The target was a phytanoyl-CoA dioxygenase family protein from Actinomycetota: MTRVSDGVDRVPLLLSESADREFREQGFAVVPFVDPERLEALRQRMTELIPPGSGPFFTLYRNDTPEIRRVIDAAVREELQPVADAMMCNHRFYVGSILVKFPGEGSFLDPHQDWSFVDETQHVSGIVWLPLEATDESNGGLSVVPGSHRLDLPYRGTPPEPIDQYLDGLVSLTTEPGEAVMYHNALIHGSSENQSDHPRIVMALGFVSMQADLVHFFTDENGQKWRYQVADDLPFSYQPPDPPSGSAVLQVETWPA

The starting binder was a nanobody, numbered sequentially along its chain: QVQLQESGGGLVQAGGSLRLSCAASGTILGFAPLGWYRQAPGKERELVAGIRHLDRTNYADSVKGRFTISRDNAKNTVYLQMNSLKPEDTAVYYCAVRGNELYSPNWSSIYWGQGTQVTVSS

In silico complex, binder last:
């Protein structure tokens, strides 16, 4: 059997049939998401949440603190969850965040896949990625390898899976004001440095299939693989590259058992 | 993972030219800044020239107008054209690439080649 993701991809996540098809087939879709007139107010609100000295790149687990994560999550969900819920189905959100690239050479991010957050043989995890201005390769726009979410690497966690051999076909995306990129967590993606003169701010909502349990895959120093079933609040207490710990851990088992 | 191999060094007379090459394996990803550094005996390693996304370049003051950094993405190779060489350019030259890895405990890293000797005789 060579079509490992066929069954998972049949449950729609986007109400637009064409956007849902693009998401399934290429691993992402660029869609109108908010009225561009909202962007200035969103930028002002998100800017208030950014701690001083957060550069060159501020996001979840990078130059942040556990204390600010819940504040950012609440603010992002308040602004964006009603919009996302109106265009999505069969989903739930597990974390809201921001990604801020300050001007300068240190703000680029190498191509990578995001963690699975779910058992991707049965479920989907992905992100709504809303920049608060138009983006291209000059200001930290997103680059992707279309279709790379199908590489049959469904158990991604800590440490990350090596992907160097799959980077052919990386293409830069552009977005117009008010557009979001919706992408599968398995999609290979990265982002260029911000060569503009001001911070580039993105608001993001992480989503999973409605019925999926959250998991984290961990390989320890001896090479033993573990599957952690985790509570939805794991993002607020977890710190890579340590294994998940504390009250957010619901179950741990060897993987594969 | 990233491996860098320098070539093109050697002995050259003052006023001459050399072209250094840095071939990358393990994939240099299109965003990563690349640079040439040099270290003379008893001195600190210093940046000579850098090239960044969209071919933006920078140079040390001591080499401006004489050295040119460029890259060939199809060959995954970075070059340093060195003209009007002086004895004070004598050093081991290193190619380097910077990486930014989201989930790494040290978000930024730098990967070095093994170096190639440049000797400029008077």

The site consisted mostly of target loops. The binder's CDR1 lay against target F108 and P111, CDR2 against E105, E137, E193 and Q195, and CDR3 against R62, F108 to D110, and W115. Every structure and outcome here was computed, and none was measured in a laboratory.

Round one introduced G to P at position 99 and S to V at position 104, and the binder was predicted to become far weaker. In CDR3, G99 had grazed target F108 and D110, while the backbone of S104 had hydrogen-bonded to target R62. Proline may have strained the loop, but the variant had no reliable pose to show this.

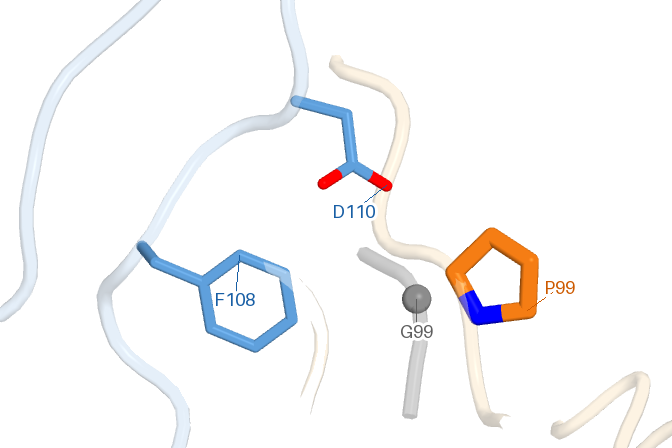
G to P at binder position 99 near target F108 and D110, with the old side chain gray, the new orange and target residues blue. Throughout, dashed lines are the polar contacts of just the one model drawn; the text follows the consensus of the predictions, so the two can differ.

In round two, incorporating R to S at position 52 and Y to F at position 103 sharply reduced predicted affinity. Binder R52 had formed a salt bridge with target E193 and packed against E105, while binder Y103 had rested on target W115. The pair removed a charge and a hydroxyl together, and no dependable complex emerged.

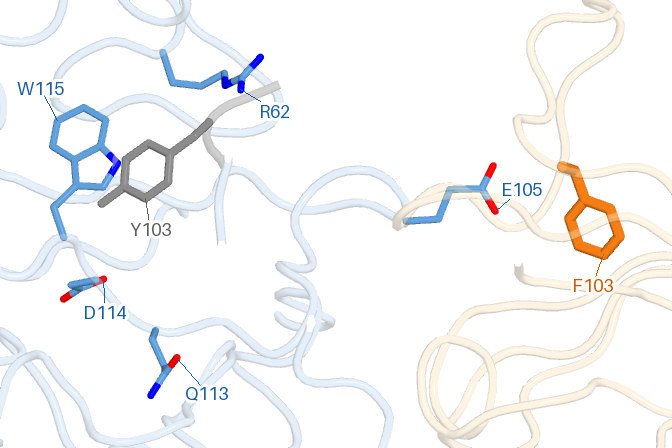
Y to F at binder position 103, overlaid on the earlier pose, near target R62 and W115.

Round three's lone substitution, N to K at position 100, severely compromised predicted affinity and left the binder's placement uncertain. Binder N100 had hydrogen-bonded to the backbone of target G106 and F108, with its own backbone bonding to D110. A long, charged lysine probably could not replace a compact amide so close to the target's main chain.

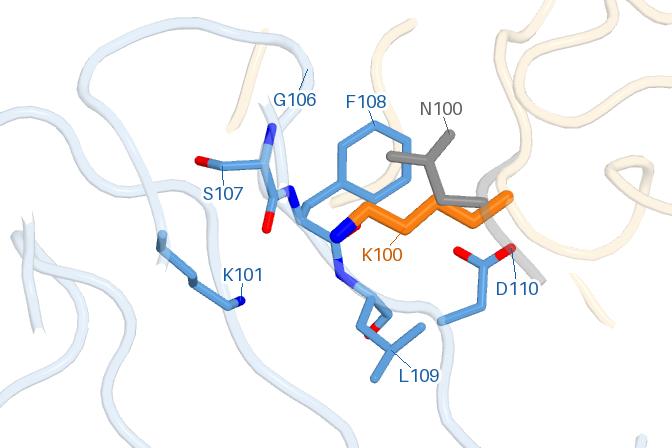
N to K at binder position 100, overlaid on the earlier pose, near target G106, F108 and D110.

Swapped in for round four, G to N at position 26 and N to Y at position 100 greatly impaired predicted binding. No convincing pose remained. Binder G26 had only brushed target D164, so losing the hydrogen-bonding amide at 100 seemed the likelier cause.

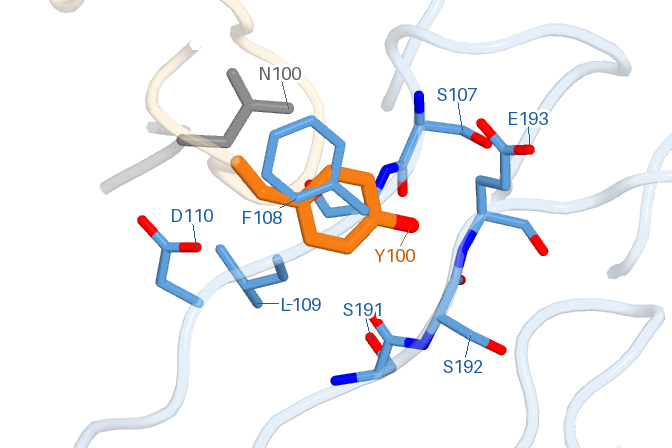
N to Y at binder position 100, overlaid on the earlier pose, near target F108 and D110.

Once round five introduced R to N at position 52 and H to Y at position 53, the modelled binder became much weaker and could not be placed reliably. Binder H53 had hydrogen-bonded to the backbone of target E137. Either disturbing that bond or removing the neighbouring salt bridge could have been responsible.

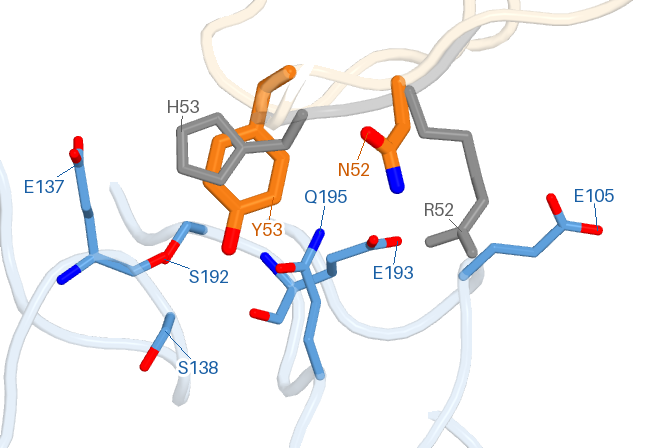
R to N at binder position 52 and H to Y at 53, overlaid on the earlier pose, near target E137 and E193.

Incorporating L to P at position 102 and P to I at position 105 in round six cut predicted affinity heavily. Binder L102 had packed on target L109 and made a backbone hydrogen bond to R62, and binder P105 had lain against target P241. Moving a proline may have reshaped CDR3, although no trustworthy pose resulted.

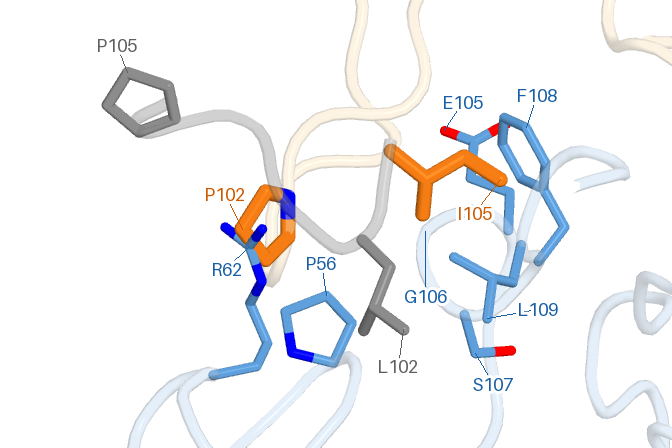
L to P at binder position 102 and P to I at 105, overlaid on the earlier pose, near target R62 and L109.

Round seven's substitutions, R to K at position 52 and N to S at position 100, badly compromised predicted affinity. Lysine preserved the charge facing target E193, and serine could still hydrogen-bond, yet the model found no settled pose. Exact reach and geometry apparently mattered at one or both positions.

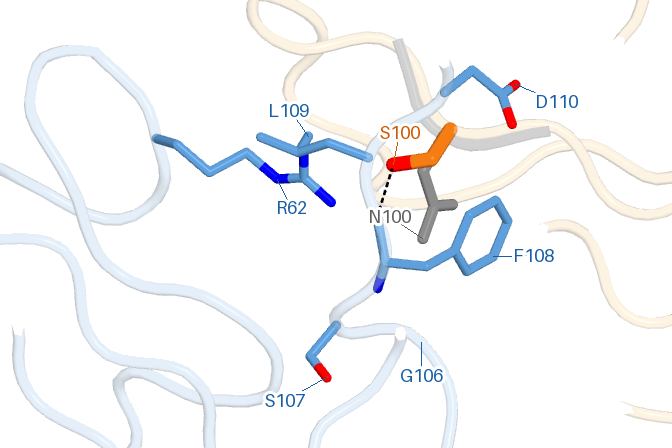
N to S at binder position 100, near target G106, F108 and D110.

Swapped in alone for round eight, R to K at position 56 boosted predicted binding, and this variant became the best design so far. In CDR2, the arginine had both packed against and hydrogen-bonded to target Q195. Lysine retained only the packing, so the contacts did not explain the gain.

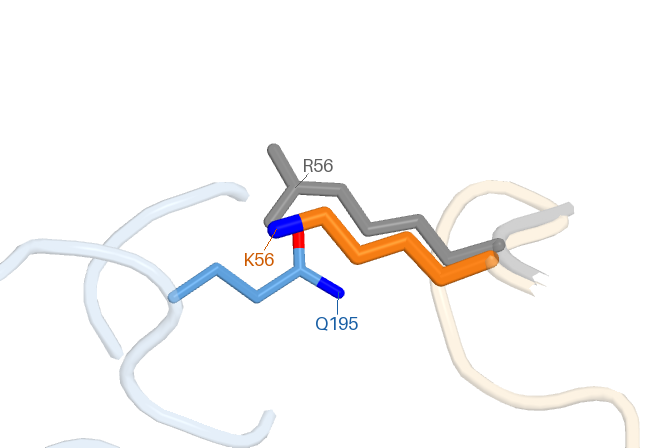
R to K at binder position 56, beside target Q195.

Once round nine introduced R to T at position 52 into the K56 design, the binder was predicted to be far weaker. Short, neutral threonine lost target E105 and E193 and merely grazed Q195. Binder H53 and K56 also lost contacts with Q195, despite gains by binder A32 and W107. This single substitution suggested that arginine anchored CDR2 against the acidic patch.

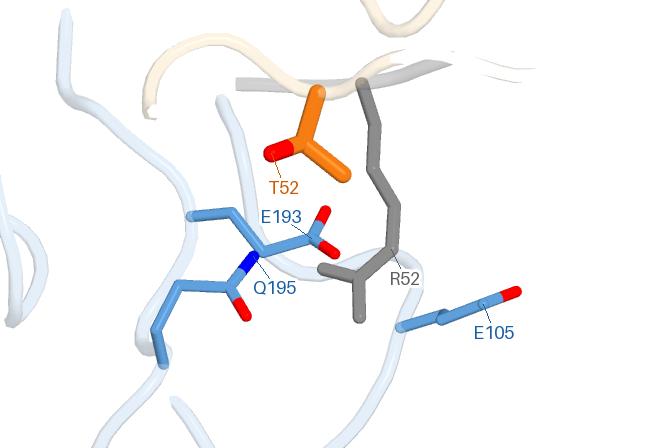
R to T at binder position 52, near target E105, E193 and Q195.

In round ten, incorporating G to N at position 26 and N to V at position 100 greatly reduced predicted affinity, leaving no credible pose. Binder G26 had no steady target contact to lose. Valine's side chain could not hydrogen-bond to the target backbone, which again pointed toward position 100.

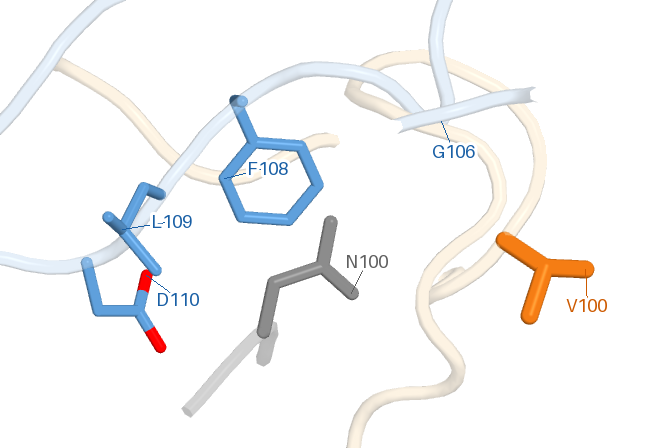
N to V at binder position 100, overlaid on the earlier pose, near target G106, F108 and D110.

Round eleven's substitutions, S to D at position 104 and P to Q at position 105, compromised predicted affinity. Binder S104 had by now only skimmed target R62, and aspartate formed no salt bridge there or any other steady contact. Glutamine still packed on target P241, but binder W107 lost target F57 and L109, perhaps because the loop had shifted.

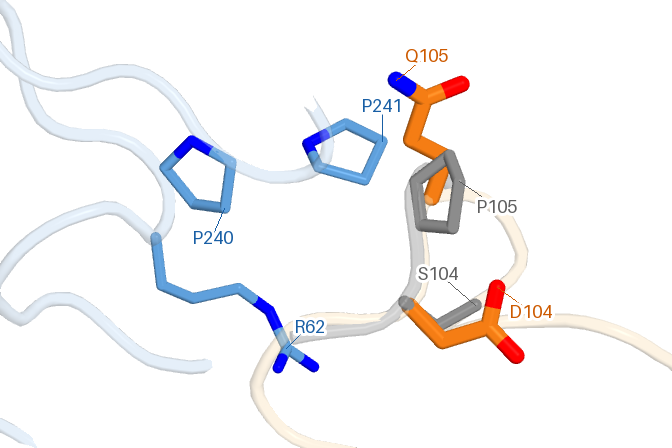
S to D at binder position 104 and P to Q at 105, near target R62 and P241.

Swapped into the best design so far, round twelve's R to L at position 52 and S to R at position 104 severely impaired predicted binding. The pose became unreliable. Leucine could not pair with target E193, and a new arginine near target R62 may have added repulsion.

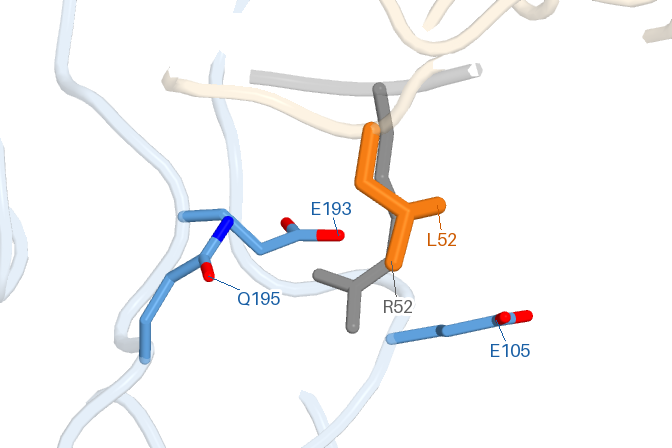
R to L at binder position 52, near target E105 and E193.

Once round thirteen introduced R to F at position 52 and R to Q at position 98, the modelled binder became much weaker, with no well-defined pose. Binder R98 had been only lightly touching target F108, so placing an uncharged ring against two glutamates at 52 was the more plausible cause.

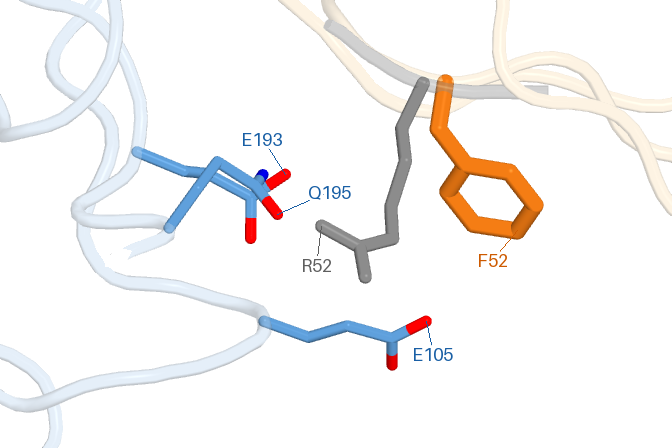
R to F at binder position 52, near target E105 and E193.

In round fourteen, incorporating E to R at position 101 and L to P at position 102 boosted predicted affinity, and both were carried forward with K56. Binder E101 had grazed target L109 and the like-charged D110, whereas arginine formed a salt bridge with D110. Proline kept target L109 and exchanged F57 for H112. Binder A32 also gained packing on target F108, and binder S108 a hydrogen bond to target R62. Charge reversal was an appealing explanation, though neither substitution was tested alone. Unlike in round six, proline at 102 was accommodated with these neighbours.

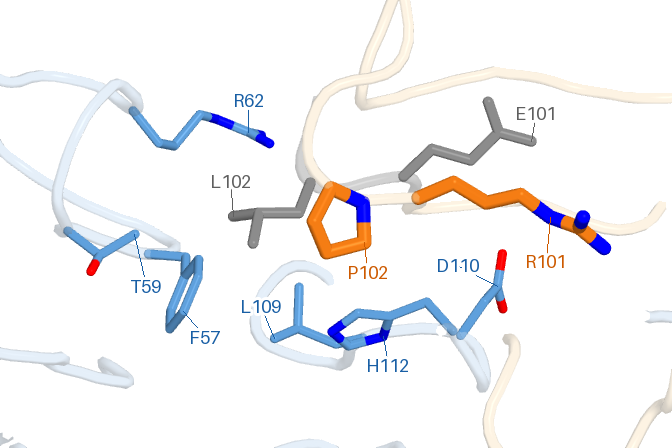
E to R at binder position 101 and L to P at 102, near target L109, D110 and H112.

Round fifteen's substitution, A to H at position 32, left predicted affinity about the same and was not retained. Histidine traded alanine's packing on target F108 for a hydrogen bond to D110. Elsewhere in CDR1, L29 gained target P111 and L170 while I28 lost target L167, so the changes may have cancelled.

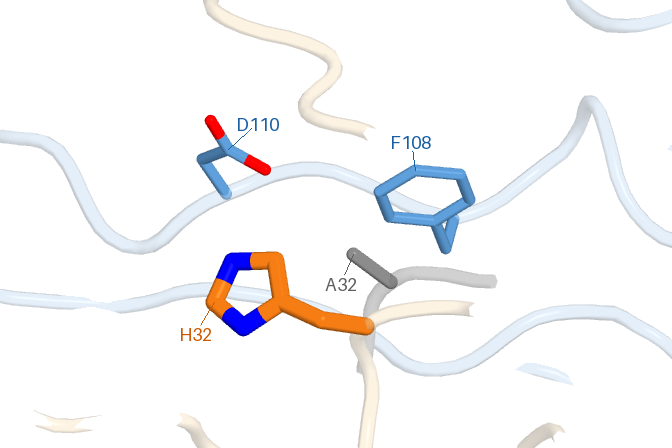
A to H at binder position 32, near target F108 and D110.

Swapped in for round sixteen, H to S at position 53 and K to H at position 56 impaired predicted binding. Both new side chains hydrogen-bonded to target Q195, but serine lacked the old histidine's bond to the target E137 backbone and its packing on E137, S192 and E193. Binder R52 also lost packing on E193. The new bonds apparently could not compensate.

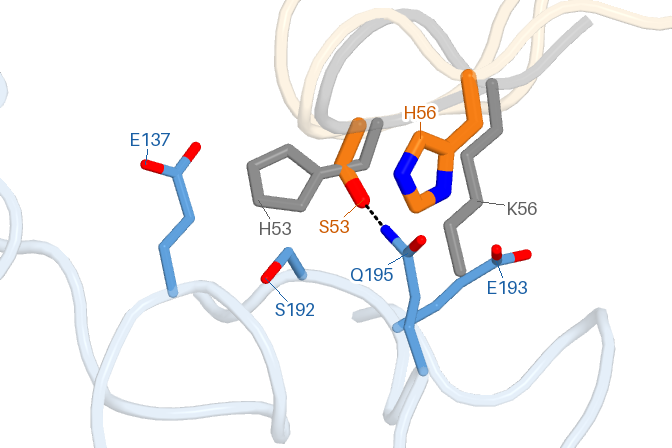
H to S at binder position 53 and K to H at 56, near target E137, S192, E193 and Q195.

Once round seventeen introduced L to I at position 54, the binder was predicted to become weaker. Isoleucine still packed on target E137 and S138, but binder H53 lost its bond to the E137 backbone and binder R52 its packing on target E193. Branching nearer the main chain may have nudged these neighbours out of place.

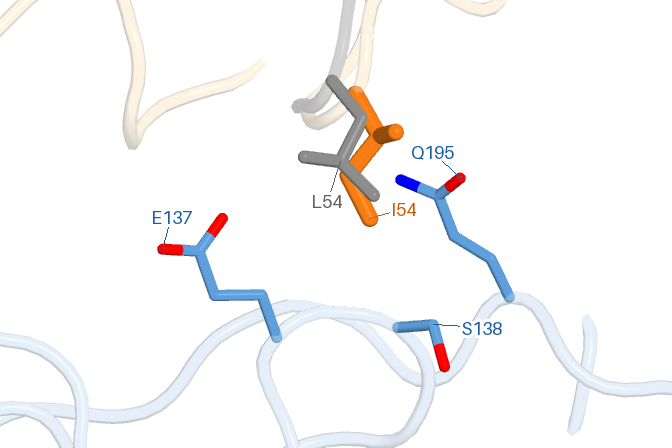
L to I at binder position 54, near target E137 and S138.

The best design overall came from round fourteen and carried K56, R101 and P102. It was predicted to bind better than the start, with moderate confidence in the modelled interface.

Its sequence was: QVQLQESGGGLVQAGGSLRLSCAASGTILGFAPLGWYRQAPGKERELVAGIRHLDKTNYADSVKGRFTISRDNAKNTVYLQMNSLKPEDTAVYYCAVRGNRPYSPNWSSIYWGQGTQVTVSS

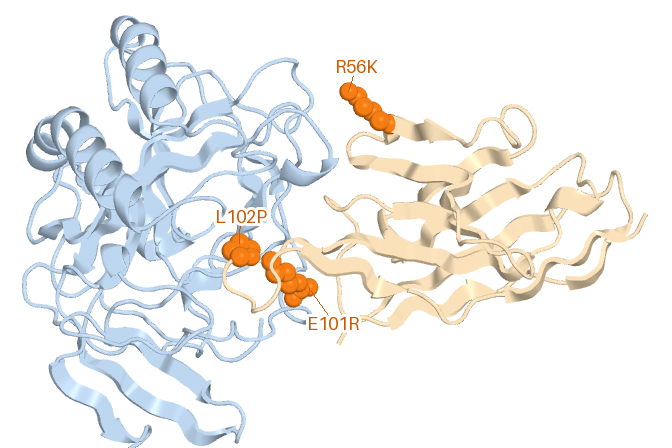
The final complex, with the target pale blue, the binder pale orange and side chains differing from the start as orange spheres.

For this target, the predictions favored arginine at binder position 52, facing target E105 and E193, and asparagine at 100, bonded to the target backbone around F108. Every variant that replaced either fared far worse. In CDR2 they also favored keeping H53 and L54 against target E137, and lysine over arginine at 56. In CDR3 they favored R101 together with P102, setting a positive charge against target D110 and a compact ring against L109 and H112. Binder F31, Y103, P105 and W107 supplied further packing, though their individual contributions were not isolated. The predictions argued against branching close to the backbone at 54, changing 104 and 105 together, and giving up H53's close fit for extra hydrogen bonds to target Q195.